The target was a DDE-type integrase/transposase/recombinase from Lactobacillus.

Target sequence: VGKVADNLLQQHFDEERPYHVLHTDITEYALTNGKKVYISPVADEASLEIPACTASYSPDMELVLGMLDELETKLPAYSHPVIHSDQGSQYQSPTYQARLKEMELVQSMS

Starting nanobody, numbered sequentially: QVQLQESGGGLVQAGGSLRLSCAASGSIANVKAAGWYRQAPGKQREFVAISYGDREFYAGSVKGRFTISRDNAKNTVYLQMNSLEPEDTAVYYCNVEKGSTDYWGQGTQVTVSA

Predicted starting complex, target first:
Amino acid sequence: VGKVADNLLQQHFDEERPYHVLHTDITEYALTNGKKVYISPVADEASLEIPACTASYSPDMELVLGMLDELETKLPAYSHPVIHSDQGSQYQSPTYQARLKEMELVQSMS
Amino acid sequence: QVQLQESGGGLVQAGGSLRLSCAASGSIANVKAAGWYRQAPGKQREFVAISYGDREFYAGSVKGRFTISRDNAKNTVYLQMNSLEPEDTAVYYCNVEKGSTDYWGQGTQVTVSA
Repeated sequence: VGKVADNLLQQHFDEERPYHVLHTDITEYALTNGKKVYISPVADEASLEIPACTASYSPDMELVLGMLDELETKLPAYSHPVIHSDQGSQYQSPTYQARLKEMELVQSMS
Repeated sequence: QVQLQESGGGLVQAGGSLRLSCAASGSIANVKAAGWYRQAPGKQREFVAISYGDREFYAGSVKGRFTISRDNAKNTVYLQMNSLEPEDTAVYYCNVEKGSTDYWGQGTQVTVSA
């Protein structure tokens, strides 16, 4: 059973400072051959940049952990942004939440 | 169903070492995620170490002192704890994630005396 984090944004989605509030989601695309591709981007609210984006044929933990690995290479030194997502099972995973704590990110969920 | 049994806890002096074991029973085929958490009296359970595939994650307070490892042939997860401090005193819990389900052991007490 995963843990649902508090909603730290409380419907305030207008942060103007880069790398203070990040948003992430998993988007699914159906291919013509019946297969699905899953994409895990993370976007910076202020700049609208997408500092990390991973893709996989499986919506597993590797998809979101790979995105976090890429994000780690892009974060400014000493940055501790809030990362906001829906309540998807990947984001409720203890493994995902432990990785966020290791990166000193603050989790928020809708 | 996966059942987890921790062992190896006990009383140790500061600076000492312990090795915790977590034996899994039942089916853990294809389980990629296993880890250790701890809970001190009056505090929330906190992450200590996670093994996922080739990745290892450690809480900042234990990094460099604790090492997680696995023996897949024995269905066992280990936590090697070195340079123990009184602040490491807690009940240590093993965790395995299989699909969307978490499995937890009953815990083993670790007490580090000054």

All structures and changes in binding described here were predicted, and none was measured.

The first variant, p.Tyr52Ile, was far less likely to bind, by the model. In CDR2 of the starting nanobody, Tyr52 lay against the target's Met61, Leu65 and Thr95, whereas the variant could not be placed reliably on the target. Isoleucine is hydrophobic too, but its short, branched side chain probably could not cover the same surface.

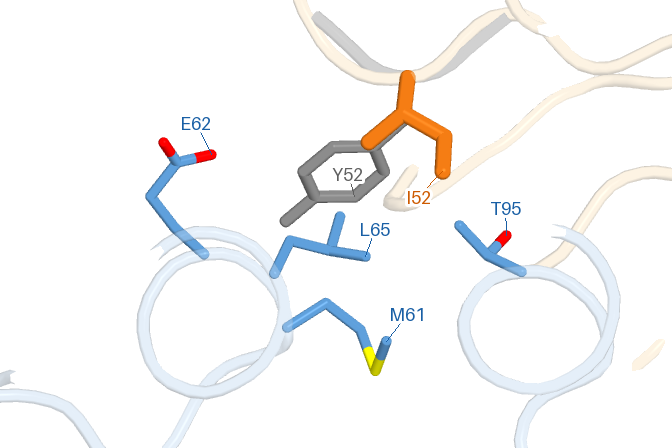
The p.Tyr52Ile change overlaid on the parent pose near target Met61, Leu65 and Thr95, with the old side chain gray, the new one orange and target residues blue. Throughout, dashed lines are the polar contacts of just the one model drawn; the discussion ignores those that don't recur across predictions.

Combining p.Arg55Tyr + p.Phe57Leu + p.Tyr58Leu in CDR2 was expected to reduce affinity sharply. Arg55 had formed salt bridges with target Glu62 and Asp69, Phe57 had rested on target Leu65, Arg99 and Glu102, and Tyr58 had only grazed Glu102. No dependable complex emerged, and the loss could not be assigned to any one change.

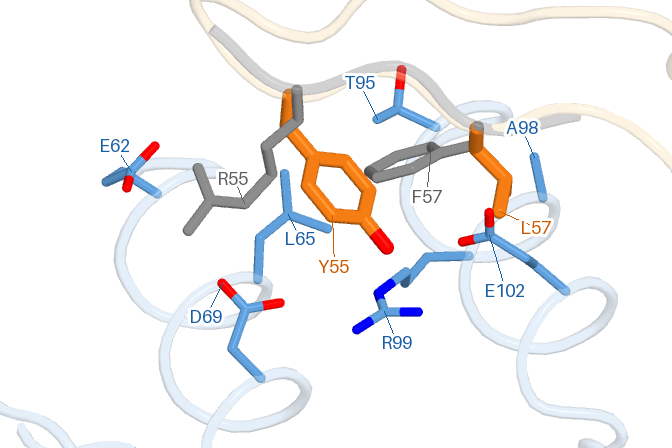
The p.Arg55Tyr and p.Phe57Leu changes overlaid on the parent pose near target Glu62, Leu65, Asp69, Arg99 and Glu102.

With p.Asp102Asn, in CDR3, the model judged binding more likely. The aspartate had touched target Val1 and Pro94 and hydrogen-bonded to the Val1 backbone; asparagine kept only the Pro94 contact. Shedding a charge beside a nonpolar proline may have helped, although the contacts alone did not explain the gain. This variant became the parent sequence.

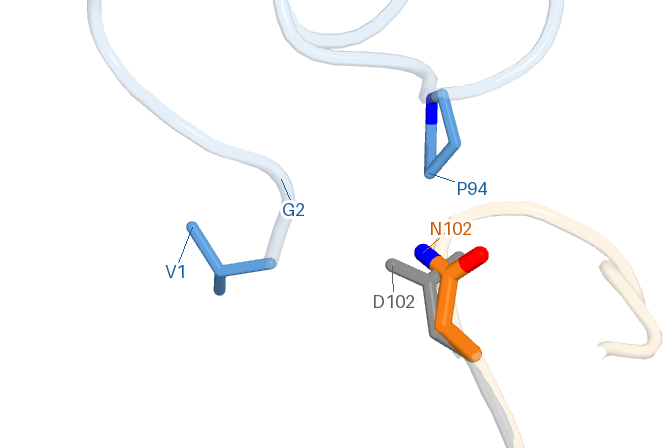
The p.Asp102Asn change beside target Val1, Gly2 and Pro94.

Predicted affinity was essentially unchanged by p.Ala29Ser. Neither residue at this CDR1 position made a lasting contact with the target, so the added hydroxyl had no evident partner there. The parent sequence was retained.

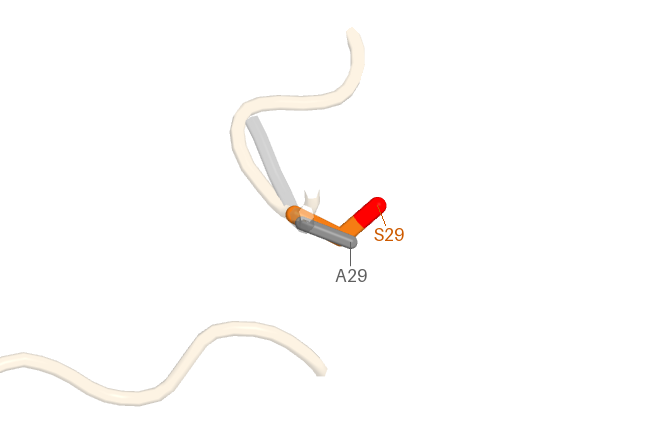
The p.Ala29Ser change, with no target residue close enough to be drawn.

The change p.Arg55Phe made the nanobody much less likely to bind, by the model. Arginine had paired with target Glu62 and Asp69 while leaning on Leu65, and with phenylalanine the binding geometry became uncertain. A bulky ring unable to donate hydrogen bonds was presumably a poor neighbor for two carboxylates.

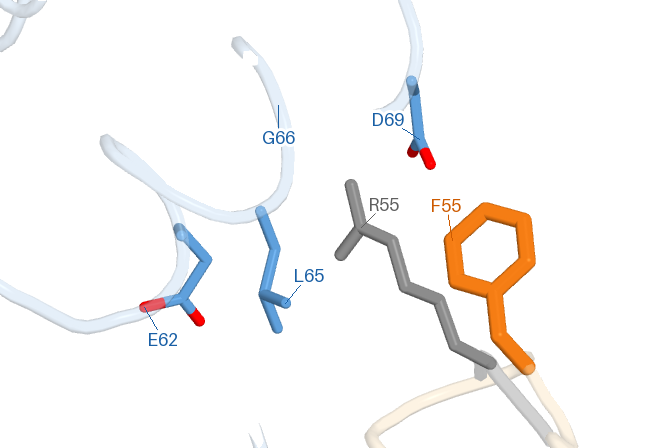
The p.Arg55Phe change near target Glu62, Leu65 and Asp69.

For p.Tyr58His, expected affinity stayed about level. In the parent sequence, binder residue 58 hydrogen-bonded to target Glu102 through its backbone, and histidine preserved this bond, as suits a contact that does not use the side chain. Binder Tyr52 also gained a contact with target Glu62, to no clear benefit. The change was not kept.

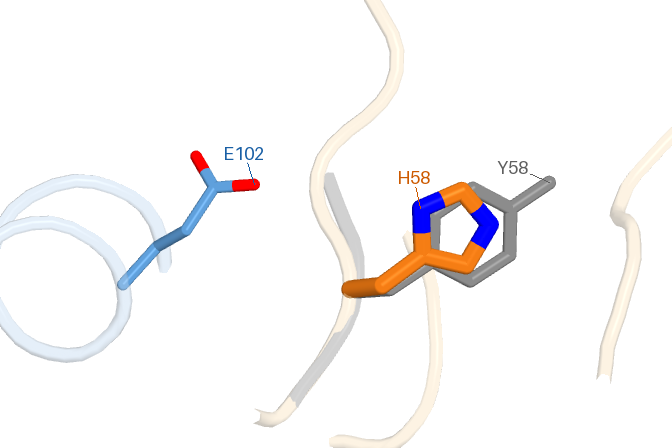
The p.Tyr58His change beside target Glu102.

A large reduction in affinity was expected from p.Phe57Glu. The binder's phenyl ring had packed against target Leu65, Arg99 and Glu102, and the variant had no well-defined pose. Glutamate might in principle have paired with Arg99, but it removed a broad nonpolar face and would have brought a like charge toward Glu102.

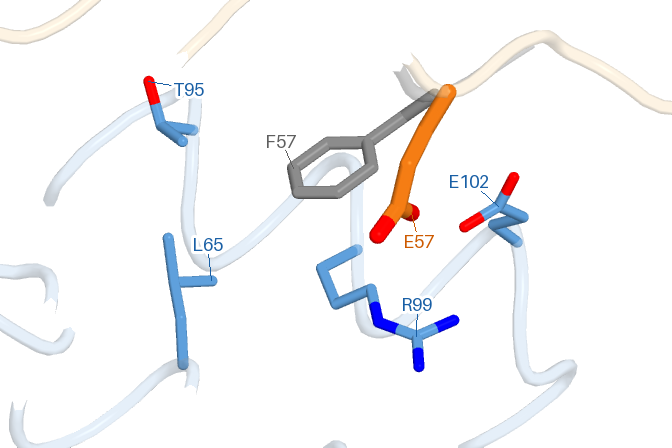
The p.Phe57Glu change overlaid on the parent pose near target Leu65, Arg99 and Glu102.

The variant p.Phe57Gln was also far less likely to bind, by the model, and again yielded no trustworthy complex. Because glutamine is neutral, charge repulsion could not account for both results. The simpler inference was that target Leu65 and the long side chains of Arg99 and Glu102 were better served by a flat ring than by a flexible polar chain.

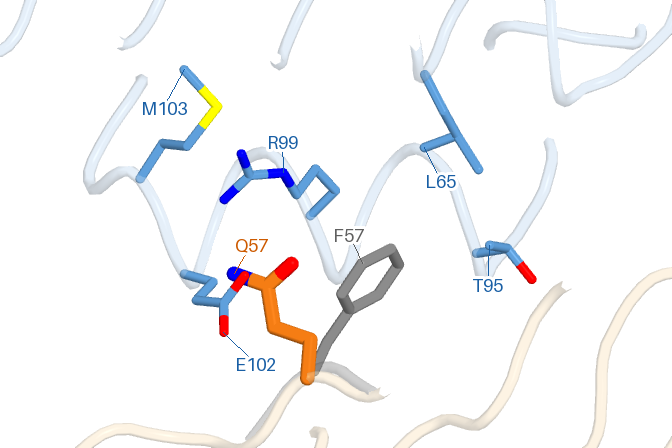
The p.Phe57Gln change overlaid on the parent pose near target Leu65, Arg99 and Glu102.

Introducing p.Arg55Asn was expected to enhance affinity. The salt bridges to target Glu62 and Asp69 and the Leu65 contact gave way to a hydrogen bond with Asp69, and the surrounding interface shifted. Binder Lys32 now met target Glu62, binder Ala33 met Thr95, and binder Tyr37 hydrogen-bonded to the backbone of Pro94. Meanwhile, binder Tyr52 left Met61, Phe57 left Leu65, and Tyr58 lost its backbone bond to Glu102. A neutral hydrogen-bond donor thus sufficed at position 55, and the gain may have come from the nanobody settling differently. This variant became the parent sequence.

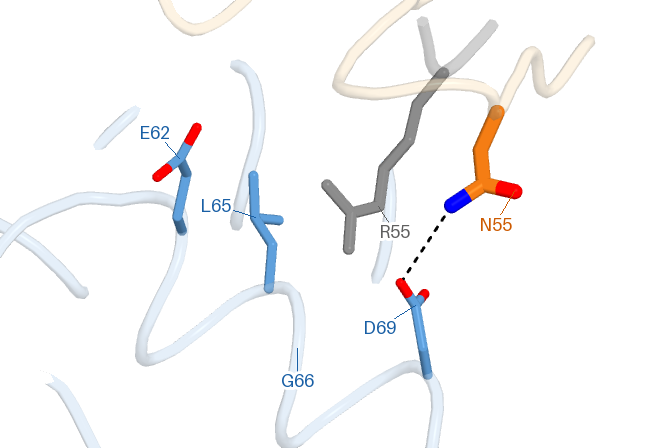
The p.Arg55Asn change near target Glu62, Leu65 and Asp69.

The model rated p.Tyr52Glu + p.Phe57His + p.Tyr58Arg as much less likely to bind. In the new parent sequence, Tyr52 packed against target Leu65, Asp69, Thr95 and Arg99 and hydrogen-bonded to Asp69 and Arg99. Phe57 lay on target Arg99 and Glu102, while Tyr58 was peripheral. The variant found no convincing pose. Trading the central tyrosine for an acid near Asp69 was a plausible cause, though not an isolated one.

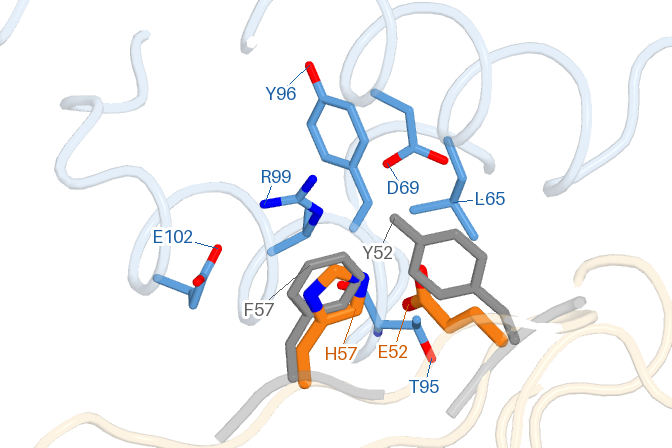
The p.Tyr52Glu and p.Phe57His changes overlaid on the parent pose near target Leu65, Asp69, Arg99 and Glu102.

Together, p.Lys32Tyr + p.Asp54Gly + p.Asn55Arg were expected to enhance affinity. In CDR1, Lys32 had formed a salt bridge with target Glu62, whereas tyrosine spread across Met61, Glu62 and Leu65. Binder residue 54 made no persistent contact as either aspartate or glycine. The restored Arg55 replaced asparagine's hydrogen bond with salt bridges to target Asp69 and Glu72, a different pair from its original partners, despite lying near the positive Arg99. Wider packing, new charge pairing or a more pliable CDR2 could each have contributed. All three changes entered the parent sequence.

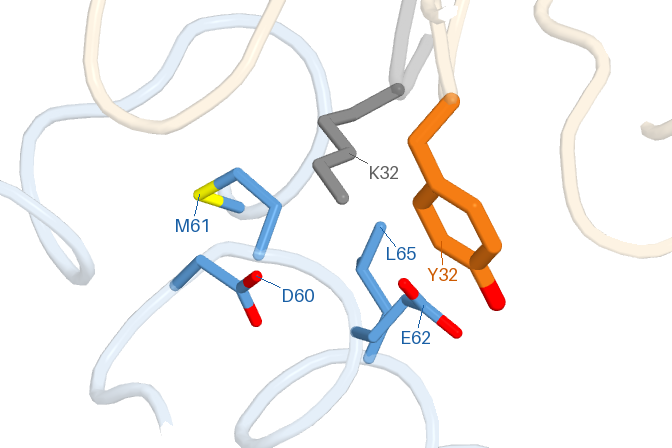
The p.Lys32Tyr change beside target Asp60, Met61, Glu62 and Leu65.

With p.Ile50Gln, binding became far less likely, by the model. This CDR2 isoleucine had packed on target Ala98 and Arg99; glutamine lost both and touched Thr95 instead. That stretch of helix appeared to favor a compact hydrophobic partner over an amide that gained no hydrogen bond to the target.

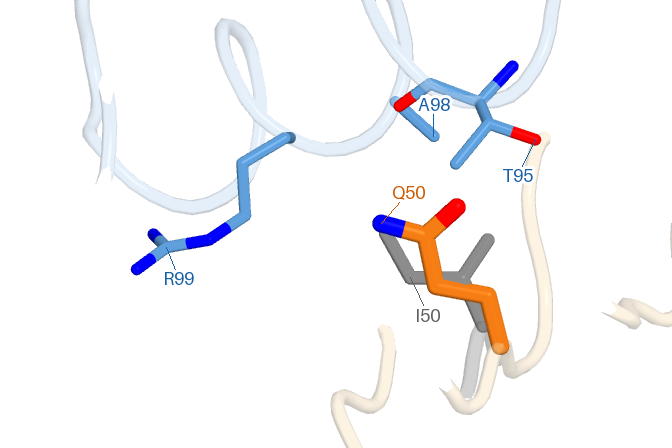
The p.Ile50Gln change near target Thr95, Ala98 and Arg99.

Expected affinity hardly moved with p.Phe57Tyr. The ring stayed on target Arg99 and Glu102, and the tyrosine added hydrogen bonds to Asp69 and Arg99. Nearby, binder Arg55 gained packing on Asp69 but lost its salt bridge to Glu72. The gains and the loss may have canceled, and the shared ring seemed to matter more than the hydroxyl. The parent sequence kept phenylalanine.

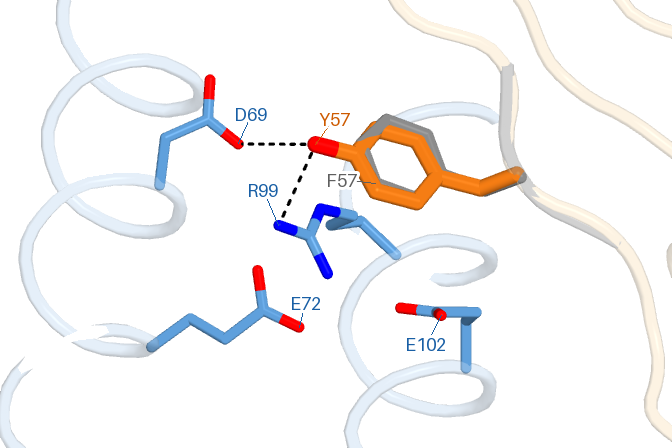
The p.Phe57Tyr change among target Asp69, Glu72, Arg99 and Glu102.

Applied to the current parent sequence, p.Tyr52Ile was again expected to reduce affinity greatly, and its placement on the target was unresolved. Isoleucine could not form tyrosine's hydrogen bonds to target Asp69 and Arg99. Since it had also fared badly in the starting design, where those bonds were absent, the ring's reach across Leu65 and Thr95 probably mattered in its own right.

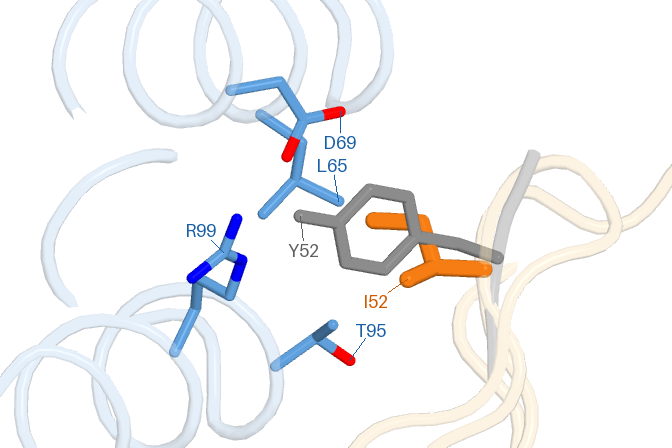
The p.Tyr52Ile change overlaid on the parent pose near target Leu65, Asp69, Thr95 and Arg99.

The variant p.Arg55Gly + p.Phe57Leu + p.Glu97Trp was far less likely to bind, by the model, and gave no credible pose. It removed the salt bridges from Arg55 to target Asp69 and Glu72, the ring lying on Arg99 and Glu102, and the hydrogen bonds from CDR3 Glu97 to target Ser93 and Thr95, including the Thr95 backbone. Tryptophan cannot mimic a carboxylate accepting such bonds, but its share of the loss remained unknown.

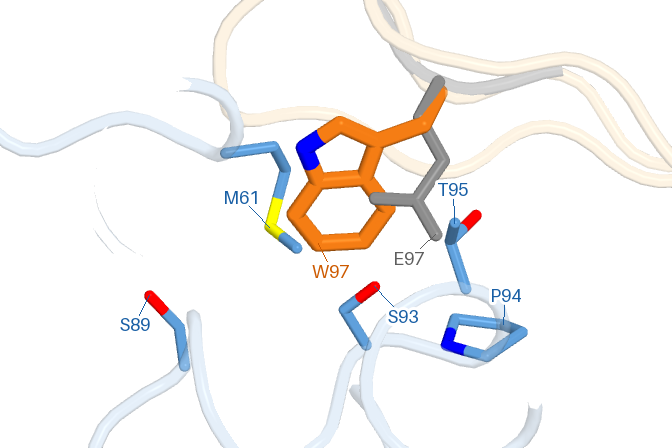
The p.Glu97Trp change overlaid on the parent pose near target Ser93, Pro94 and Thr95.

A steep fall in expected affinity followed p.Tyr52Arg. Arginine formed salt bridges with target Glu62 and Asp69 and kept the Leu65 contact, but it gave up tyrosine's packing on Thr95 and Arg99 and brought a positive charge close to Arg99. New ion pairs apparently could not compensate for a ring spanning both target helices.

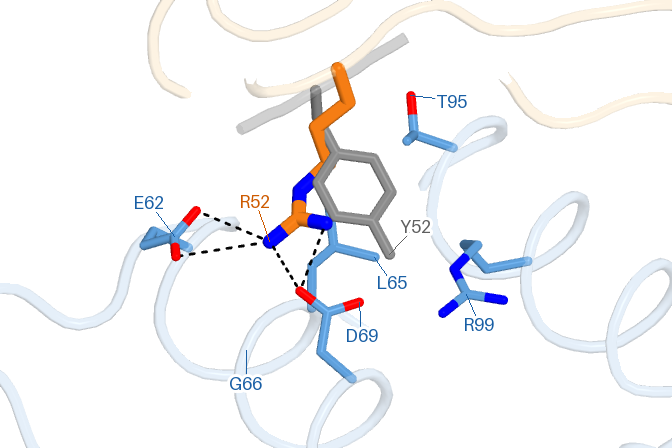
The p.Tyr52Arg change among target Glu62, Leu65, Asp69, Thr95 and Arg99.

The CDR1 combination p.Asn30Ser + p.Val31Ile + p.Tyr32Lys was about as likely to bind as the parent sequence, by the model. Binder residues 30 and 31 had no stable target contacts before or after. Lysine at 32 still touched target Glu62 but lost Met61 and Leu65. Unless the neighboring changes compensated, Tyr32's wider packing contributed little, which cautioned against crediting it with the earlier gain. These changes were not adopted.

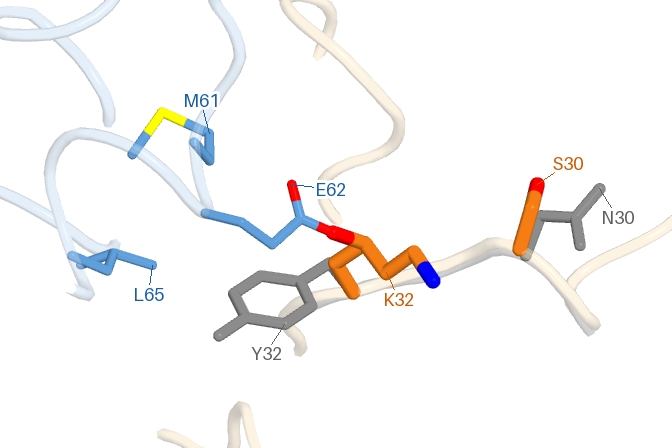
The p.Asn30Ser and p.Tyr32Lys changes with target Met61, Glu62 and Leu65.

Substituting p.Phe57Ser was expected to reduce affinity. Serine hydrogen-bonded to target Glu102 but lost the ring's packing on that residue and Arg99. The decline was milder than with glutamate or glutamine, although those had been tested in a different parent sequence. One hydrogen bond seemed an incomplete replacement for the aromatic surface.

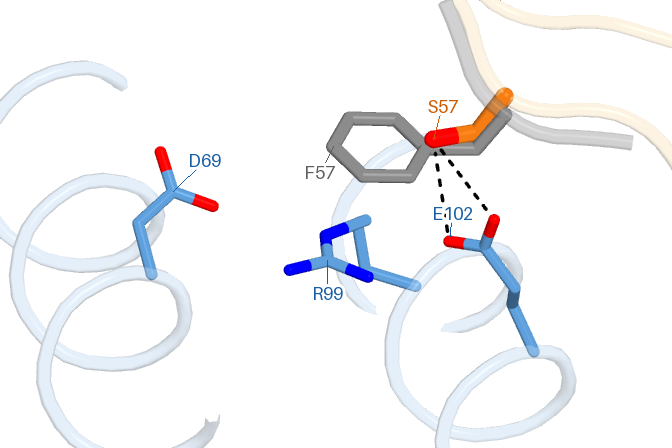
The p.Phe57Ser change near target Asp69, Arg99 and Glu102.

By the model, p.Tyr52Asn left the nanobody much less likely to bind. Asparagine only brushed target Glu62 and Leu65, losing tyrosine's packing and hydrogen bonds. Binder Arg55 exchanged target Glu72 for Glu62 and touched Leu65, while binder Tyr32 lost its packing on Glu62 and Ile50 lost Arg99. These wider shifts suggested that Tyr52 also helped hold its neighbors in position.

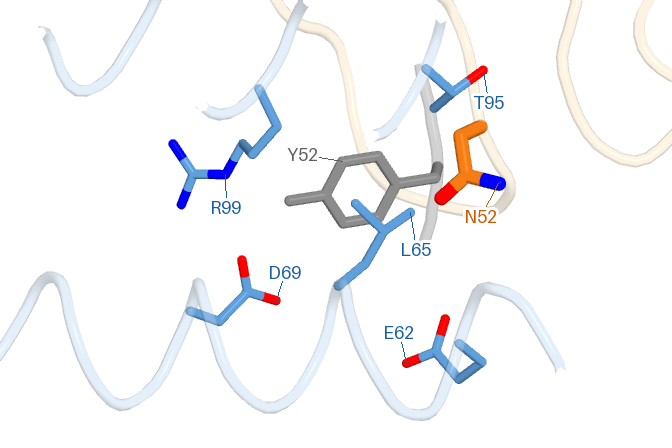
The p.Tyr52Asn change near target Glu62, Leu65, Asp69, Thr95 and Arg99.

The best design overall differed from the start by p.Lys32Tyr + p.Asp54Gly + p.Asp102Asn, position 55 having returned to arginine. It was far more likely to bind than the starting nanobody, by the model, and its interface was predicted with confidence.

Final sequence: QVQLQESGGGLVQAGGSLRLSCAASGSIANVYAAGWYRQAPGKQREFVAISYGGREFYAGSVKGRFTISRDNAKNTVYLQMNSLEPEDTAVYYCNVEKGSTNYWGQGTQVTVSA

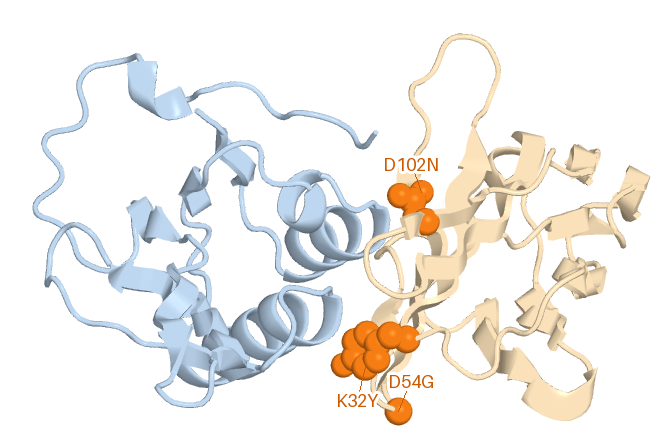
The final complex, with the target pale blue, the nanobody pale orange and the side chains that differ from the start shown as orange spheres.

Taken together, the predictions favored a binder that laid hydrophobic and aromatic CDR2 side chains across two target helices, one bearing Leu65 and Asp69 and the other Thr95, Ala98, Arg99 and Glu102. They called for tyrosine at binder position 52, both packing and hydrogen-bonding, for a hydrophobic residue such as isoleucine at 50, and for phenylalanine or tyrosine at 57. Position 55 suited a hydrogen-bond donor toward target Asp69, either arginine or asparagine depending on context.

Around target Pro94, neutral asparagine was preferred to aspartate at binder position 102, alongside packing from binder Tyr37, Asn95 and Trp104. Binder Glu97 hydrogen-bonded to target Ser93 and Thr95, though it was never changed alone. Binder positions 29 to 32 and 58 tolerated the modest changes tried without accompanying changes at the central positions. The predictions argued against replacing the rings at 52 or 57 with nonaromatic side chains, even ones offering new salt bridges or hydrogen bonds, against a polar amide at 50, and against a nonpolar ring at 55 facing the target's carboxylates.